The target is a Pseudomonas acetyltransferase, a ribosomal protein N-acetylase.

Target sequence: MVGTHTLRLSAPAPEWCKALQHALNVSFTVHCEFLPWAKPYTTEDEARSFLARAVDEFKSETGERRLFIVDDAAHAIIGCIGLKPRRRNRYVVGYWVNTEYSGKGYMRTALVALIKSMPGFTCYLSIASANVASQRLAEAAGFGLIRRCYQMPCLQPHEAQDTYLYRLK

Starting minibinder: MIKYTAKELRKIFKEGRLEEIVKQYAKDYGVSEEEAYDQLEFEVDRILKNKAKNYKNLDDKIKNLSLSELEVLLEVIRRK

Structure prediction before any mutation:
Amino acid sequence: MVGTHTLRLSAPAPEWCKALQHALNVSFTVHCEFLPWAKPYTTEDEARSFLARAVDEFKSETGERRLFIVDDAAHAIIGCIGLKPRRRNRYVVGYWVNTEYSGKGYMRTALVALIKSMPGFTCYLSIASANVASQRLAEAAGFGLIRRCYQMPCLQPHEAQDTYLYRLK
Amino acid sequence: MIKYTAKELRKIFKEGRLEEIVKQYAKDYGVSEEEAYDQLEFEVDRILKNKAKNYKNLDDKIKNLSLSELEVLLEVIRRK
């Protein structure tokens, strides 16, 4: 645990709907810089639908497994770690942080703990070359840079950056 | 997300083309063929998500594939 919060990794659950809505909306201006899925406003119905879909995907063989970092006392979402299954025992990892809790080591602590609970799995991360904060987080969590993937010049500015591929094992 | 049977994938994307692509990738990046399958899965998925054909990370055999052919390739890689 880091800071003053007691942190827990939670599977998706409908009770987090309003906390998710808040976390996404307050974080949009930071998220949109590097996260193409970020949108200016998420309604309560959209958050509810997202959580319902996340529950179904968590149960499926090929669906993304999203784990929310939560503070039960504050009823708040600190962030999310997504595990997208790939061939064999590989996952592509994604994460986002509620900007109200950024810079406090919460995501690093959660990511390290999750990885330690998954021996025998190979995890990959992709991070935009300009996203230095996320690169430092991945490195602190034990990921190593294995490749720089060339950018595609005809894309949006944030999509035109090189993508760095990281691997844990 | 599996769209096709293994038989359908082999028919659509000839096995020799995949093996050539994997071997060239492994050679170009100095990785094992197992690692090449992993990295190719990531790269092709990234290309498809961005819907862009003009990229420099992969050899000419990948660059000449249509988006629909890349979807087939991704499915074949994921079966390996």
């Amino acid at each position: 645990m880091v800071g003053t919060h007691t942190l827990r990794l939670s599977a998706p659950a409908p009770e987090w709907c309003k906390a998710l809505q808040h976390a996404l909306n307050v974080s949009f201006t930071v998220h949109c810089e590097f996260l193409p899925w970020a949108k200016p406003y998420t309604t309560e119905d959209e958050a509810r639908s997202f959580l319902a879909r996340a529950v179904d995907e968590f149960k499926s063989e090929t669906g993304e497994r999203r784990l929310f970092i939560v503070d039960d006392a504050a009823h708040a979402i600190i962030g999310c770690i997504g595990l997208k299954p790939r061939r064999r025992n590989r996952y592509v990892v994604g994460y986002w942080v509620n900007t109200e809790y950024s810079g406090k080591g919460y995501m690093r602590t959660a990511l390290v703990a999750l990885i330690k609970s998954m021996p025998g799995f190979t995890c990959y991360l992709s991070i935009a070359s300009a996203n230095v904060a996320s690169q430092r987080l991945a490195e602190a969590a034990g990921f190593g840079l294995i490749r720089r993937c060339y950018q595609m010049p005809c894309l949006q500015p944030h999509e035109a950056q090189d993508t760095y591929l990281y691997r844990l094992k | 997300m599996i769209k096709y049977t293994a038989k359908e994938l082999r028919k659509i994307f000839k096995e020799g083309r995949l093996e050539e692509i994997v071997k060239q990738y492994a050679k170009d990046y100095g990785v094992s063929e197992e690692e090449a399958y992993d990295q190719l899965e990531f790269e092709v998925d990234r290309i498809l998500k961005n819907k862009a054909k003009n990229y420099k990370n992969l050899d000419d055999k990948i660059k000449n594939l249509s988006l629909s052919e890349l979807e087939v390739l991704l499915e074949v890689i994921r079966r390996k």

All structures and binding outcomes here are computed predictions, and none has been measured in an experiment.

## Trial 1: Positions 29 and 72

With Y29H and V72I, predicted affinity increases. The binder's Tyr29, in helix 2, hydrogen-bonds to and rests against the target's Arg147, whereas histidine only grazes it. Position 72, in helix 5, has no stable target contact with either side chain. The contacts do not explain the gain, but both mutations carry forward.

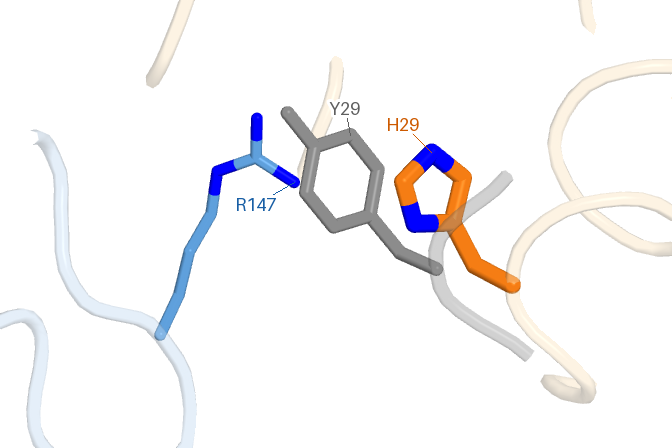
Y29H beside the target's Arg147, with the old side chain gray, the new one orange and target residues blue. Only one of the repeated predictions is pictured each time, with dashes for its possible hydrogen bonds; some don't hold up in repeat predictions, and the text doesn't count them.

## Trial 2: Positions 41 and 43

E41Y and E43Y make a much poorer predicted binder than the best design so far. In the binder's helix 3, Glu41 lies against the target's Arg86, and Glu43 forms a salt bridge with the target's Arg147. The variant cannot be placed reliably on the target, plausibly because neutral tyrosines cannot offset those positive charges.

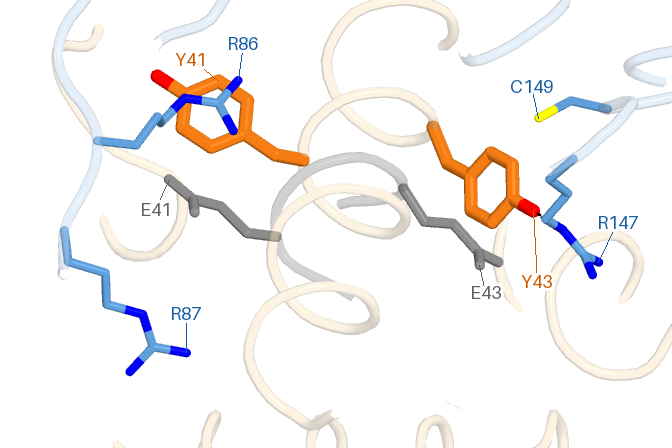
E41Y and E43Y with the target's Arg86, Arg87, Arg147 and Cys149.

## Trial 3: Positions 34, 43, 50 and 54

The modelled interaction gets far weaker with E34F, E43V, N50H and N54K. Hydrophobic side chains replace binder Glu34, which pairs with the target's Arg87, Arg88 and Arg90, and Glu43, the partner of target Arg147. In the following binder loop, Asn50 brushes target Gln151 and Asn54 shares a backbone hydrogen bond with target Met152. No dependable binding arrangement emerges, and the lost acids are the likeliest cause.

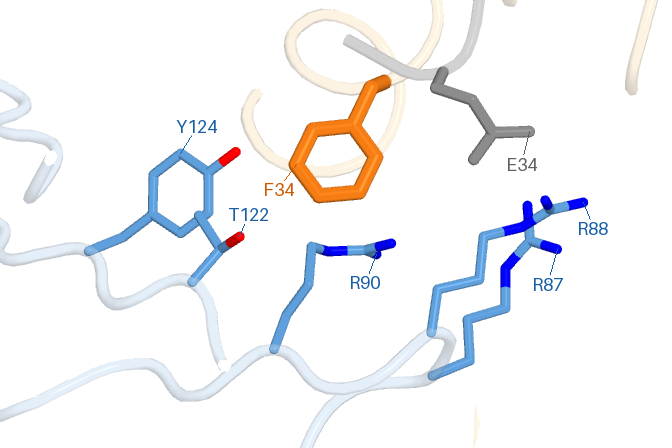
E34F near the target's Arg87, Arg88, Arg90 and Tyr124.

## Trial 4: Positions 35 and 54

E35I with N54T is greatly inferior by the score. Isoleucine cannot reproduce the salt bridge from binder Glu35, in helix 3, to the target's Arg167. Threonine could in principle keep Asn54's backbone bond to target Met152, so the charge seems the greater loss, although the variant's placement is too uncertain to check.

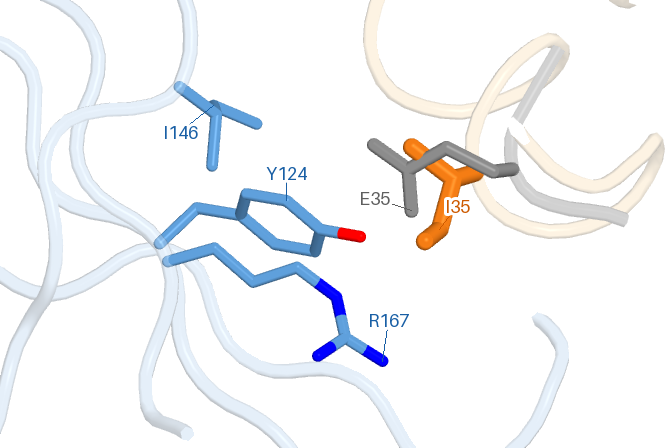
E35I with the target's Tyr124, Ile146 and Arg167.

## Trial 5: Positions 34 and 77

E34D and I77F give a better predicted binder. The shorter Asp34 keeps salt bridges to the target's Arg87 and Arg88, loses the one to Arg90, and adds a hydrogen bond from its backbone to Arg87. Binder Arg46 also gains a bond to the backbone of target Cys149. In helix 5, Phe77 loses isoleucine's faint contact with target Arg87. A shorter acid may seat helix 3 better, though neither mutation is tested alone. Both are kept.

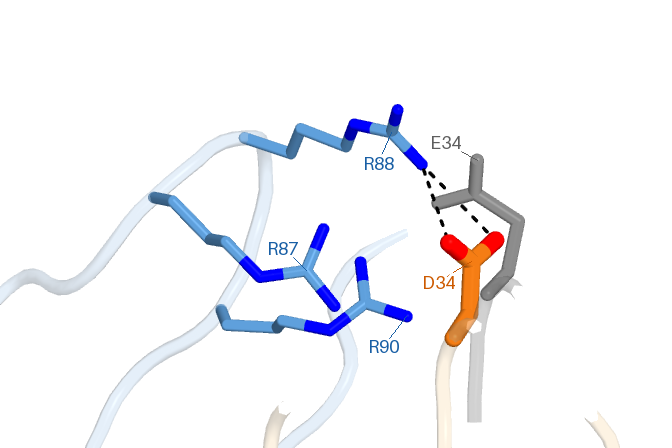
E34D beside the target's Arg87, Arg88 and Arg90.

## Trial 6: Positions 29, 38, 45 and 46

Predicted affinity decreases sharply with H29W, D38V, D45E and R46H, and the binder sits differently. Binder Asp38 pairs with the target's Arg87 and Arg90 and hydrogen-bonds to Tyr124; valine merely touches that tyrosine. His46 still meets target Met152 but loses arginine's bonds to the backbone of Cys149 and Tyr150. Trp29 leans on target Arg147, and Glu45 reaches target Lys84 as well as Arg86, but these additions apparently cannot make up for the lost polar contacts.

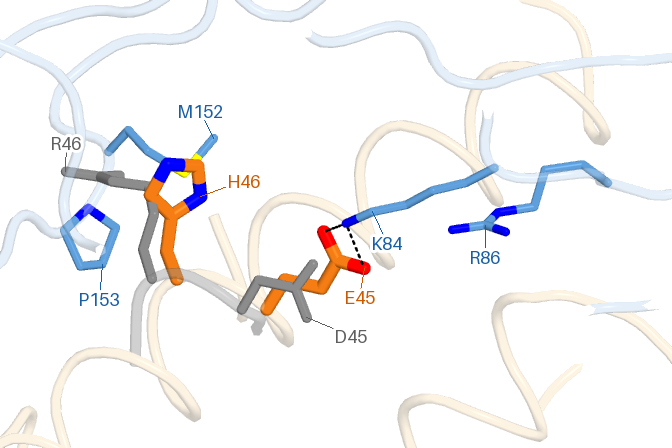
R46H and D45E near the target's Lys84, Arg86, Met152 and Pro153, with the old binder overlaid on the new pose.

## Trial 7: Positions 41 and 76

E41D and V76W leave the modelled interaction much weaker. Binder Asp41 keeps glutamate's salt bridge to the target's Arg86 but no longer packs against it. In helix 5, Val76 rests on target Met152, while tryptophan finds no lasting contact. Elsewhere, binder His29 settles against target Arg147, but Gln39 leaves that residue, Glu35 loses its bond to target Tyr124, and Phe42 parts from target Arg86. Preserving charge evidently does not guarantee preserving fit.

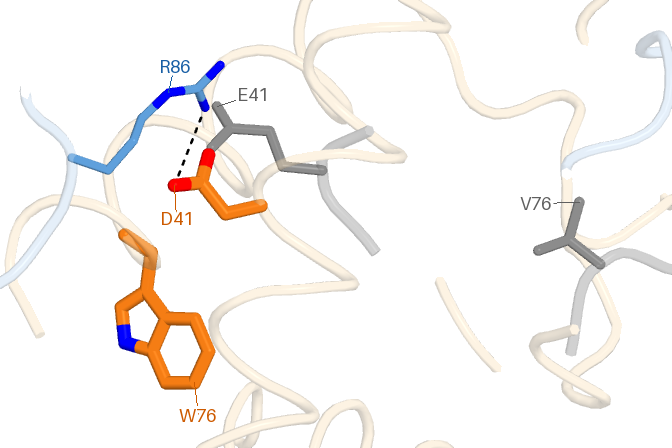
V76W and E41D with the target's Arg86, the old binder overlaid on the new pose.

## Trial 8: Positions 35, 38, 46 and 49

The combination E35Q, D38L, R46S and K49F is a far poorer predicted binder, with no trustworthy bound structure. It neutralizes binder Glu35 and Asp38, which together engage the target's Arg87, Arg90, Tyr124 and Arg167. Serine is also probably too short for Arg46's bonds to the target backbone. Binder Lys49 only skims target Leu155, so it has less to lose.

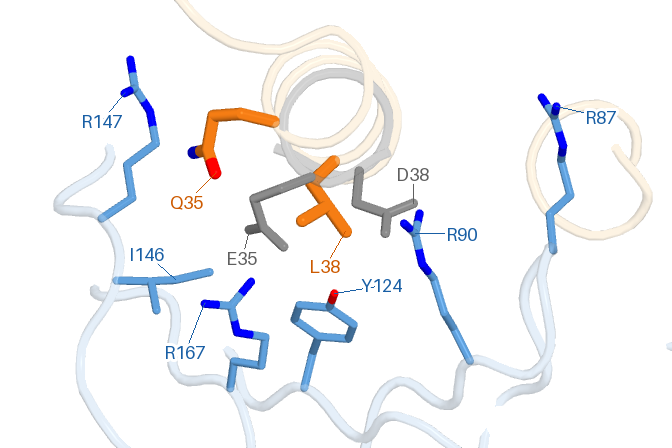
D38L and E35Q among the target's Arg87, Arg90, Tyr124 and Arg167.

## Trial 9: Positions 34, 37, 39 and 80

D34Y, Y37W, Q39W and K80D cause a large decrease in predicted affinity. Binder Asp34 loses its charge, while tryptophans replace Tyr37 and Gln39, which lie against the target's Arg87 and Arg147 respectively. The binder's terminal Lys80 is only marginally involved. The model finds no convincing placement, perhaps through crowding as well as lost salt bridges.

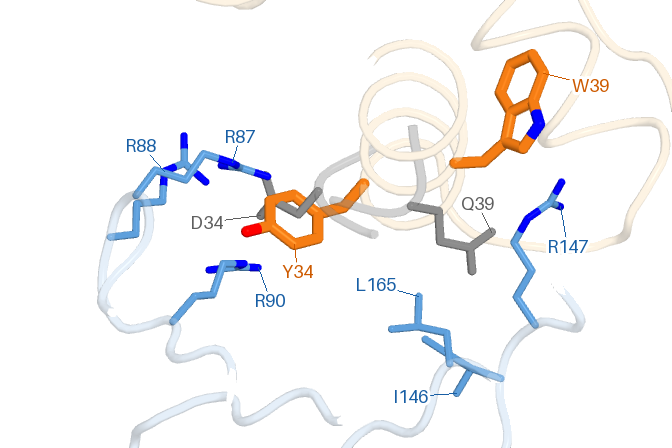
D34Y and Q39W near the target's Arg87, Arg88, Arg90 and Arg147, with the variant overlaid on the earlier pose.

## Trial 10: Positions 26, 42, 50 and 59

A26S, F42H, N50H and D59E together are superior by the score. Only position 42, in helix 3, steadily touches the target: phenylalanine contacts the target's Arg86, Val92, Tyr124 and Leu165, while histidine keeps just Leu165. Binder Glu41 also loses its salt bridge to target Arg86, and Arg46 its bond to target Cys149. A more polar ring might suit this charged neighborhood, but the contacts do not account for the gain. All four mutations carry forward.

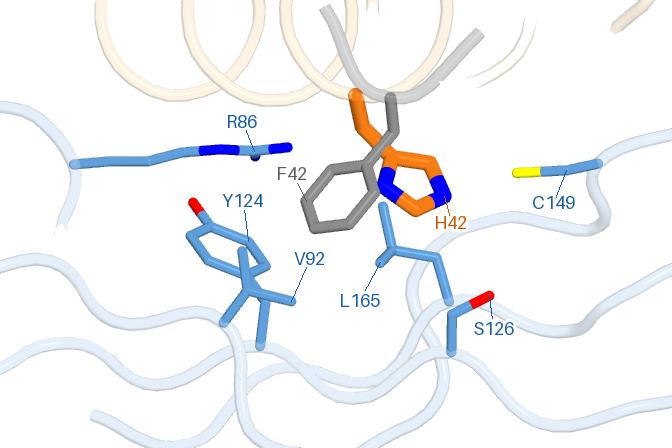
F42H among the target's Arg86, Val92, Tyr124 and Leu165.

## Trial 11: Positions 37 and 62

With Y37L and I62F, the modelled interaction gets much weaker and the binder's position becomes uncertain. Binder Tyr37 lies against the target's Arg87, and an aromatic ring can interact with arginine's flat, charged end in a way leucine cannot. Binder Ile62, in helix 4, makes no regular target contact, but phenylalanine there could disturb the binder's own fold.

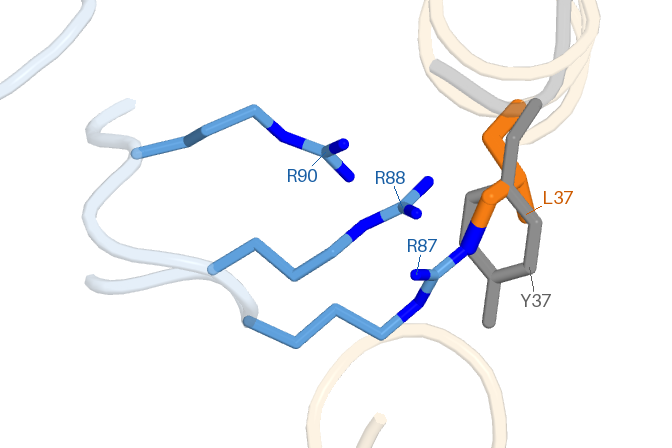
Y37L beside the target's Arg87, Arg88 and Arg90.

## Trial 12: Positions 37, 41, 47 and 79

Predicted affinity decreases steeply with Y37Q, E41D, I47M and R79W. All four original binder residues pack against the target: Tyr37 on Arg87, Glu41 on Arg86, Ile47 on Met152 and Arg79 on Tyr150. With no credible complex to inspect, the loss cannot be assigned to any one of them.

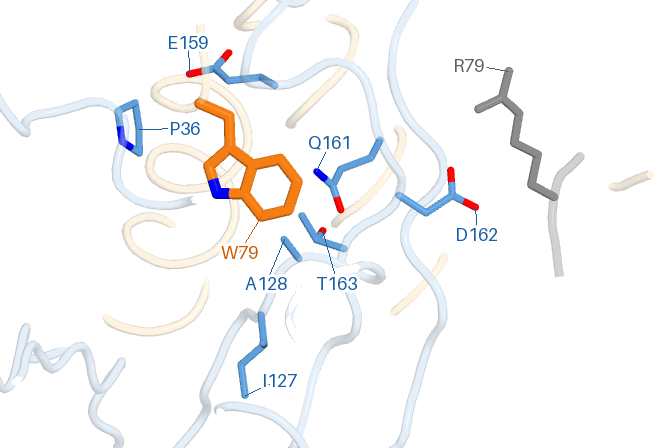
R79W near the target's Pro36, Ile127, Glu159 and Asp162, with the variant overlaid on the earlier pose.

## Trial 13: Positions 35 and 38

E35H and D38L yield a design far inferior by the score, without a reliable placement. Binder Glu35 and Asp38 both hydrogen-bond to the target's Tyr124 while pairing with nearby arginines. Histidine can hydrogen-bond but offers no negative charge, and leucine does neither. This narrower version of trial 8 suggests that the pair matters, without separating their contributions.

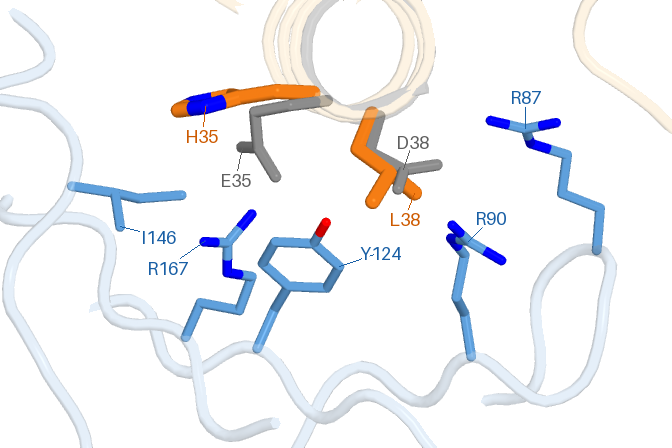
D38L and E35H around the target's Arg87, Arg90, Tyr124 and Arg167, with the variant overlaid on the earlier pose.

## Trial 14: Positions 25, 37, 45 and 47

Y25E, Y37F, D45S and I47F make a much poorer predicted binder whose docking is unresolved. Binder Tyr25, in helix 2, hydrogen-bonds to the target's Arg147, and Asp45 forms a salt bridge with target Arg86. Serine removes that charge, and phenylalanine enlarges the residue facing target Met152. Position 37 stays aromatic, so either its hydroxyl matters or the damage lies elsewhere.

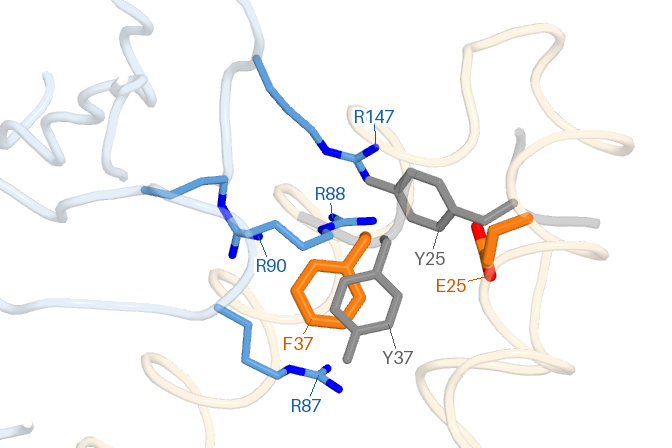
Y37F and Y25E with the target's Arg87, Arg88, Arg90 and Arg147.

## Trial 15: Positions 37, 42, 44 and 79

The modelled interaction is far weaker after Y37L, H42F, V44I and R79E. Yet binder Leu37 still touches the target's Arg87, and Phe42 adds target Ser126 and Cys149 to its contact with Leu165. Binder Glu79 stays against target Tyr150 and gains a bond to its backbone, while position 44 remains off the interface. The contacts leave this decline unexplained.

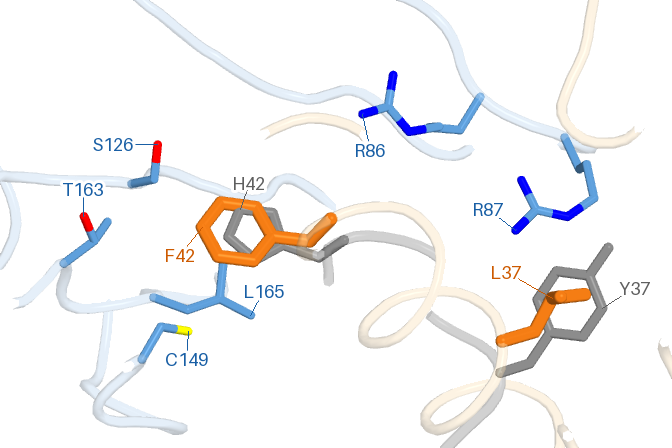
H42F and Y37L with the target's Arg87, Ser126, Cys149 and Leu165.

## Trial 16: Positions 19, 34, 42 and 72

E19K, D34E, H42F and I72V, the last three restoring starting residues, greatly decrease predicted affinity. Binder positions 34 and 42 keep their contacts, and 19 has no stable ones. The visible difference is in helix 5: Ile72 by now packs against the target's Met152 and Cys154, which the smaller valine hardly reaches. That loosening may contribute, as may the added positive charge near an arginine-rich site.

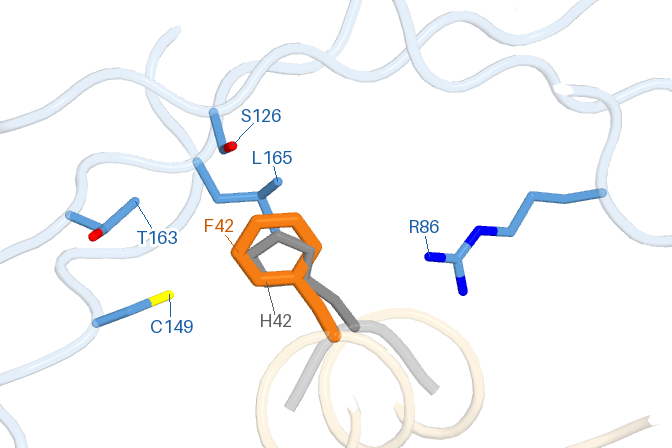
H42F near the target's Arg86, Ser126, Cys149 and Leu165.

## Trial 17: Positions 22, 66, 76 and 77

V22I, S66T, V76L and F77I increase predicted affinity. Binder Leu76 keeps valine's contact with the target's Met152, extends to Tyr150, and hydrogen-bonds through its backbone to Arg147. The restored Ile77 grazes target Arg147, while positions 22 and 66 stay away from the target. Leucine plausibly fills space that valine leaves and tryptophan fails to use, though it is not tested alone. All four are kept.

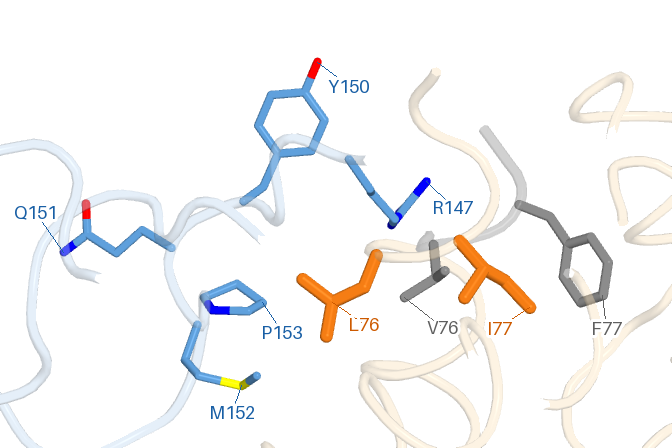
V76L and F77I beside the target's Arg147, Tyr150, Met152 and Pro153.

## What the predictions favor

Trial 17 gives the best design overall, a far better predicted binder than the start, with a confidently modelled interface.

Final sequence: MIKYTAKELRKIFKEGRLEEIIKQYSKDHGVSEDEAYDQLEHEVDRILKHKAKNYKNLEDKIKNLTLSELEILLELIRRK

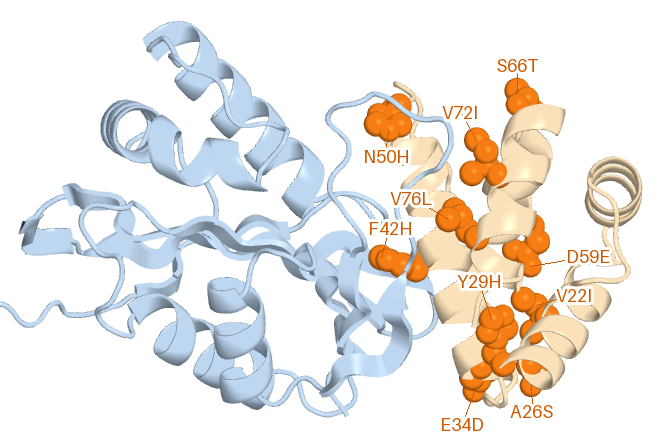
The final complex, with the target pale blue, the binder pale orange and side chains differing from the start as orange spheres.

Above all, the predictions favor an acidic helix 3 facing the target's arginines. Binder Asp34 pairs with target Arg87 and Arg88, Asp38 with Arg87 and Arg90, Glu35 with Arg167, Glu43 with Arg147, and Asp45 with Arg86. Binder Glu35 and Asp38 also hydrogen-bond to target Tyr124.

Shape appears to matter alongside charge. The favored binder has Tyr37 against target Arg87, the full length of Glu41 against Arg86, His42 on Leu165, and Arg46 reaching the backbone of Tyr150. The target's Tyr150–Pro153 loop suits medium-sized aliphatic side chains, supplied by binder Ile47, Ile72 and Leu76.

Avoid neutralizing the helix 3 acids, replacing Tyr37 or Arg46, or putting large aromatics at binder positions 39, 47 and 76. Every variant that does so is a much poorer predicted binder, although each carries several mutations, so these preferences remain inferences.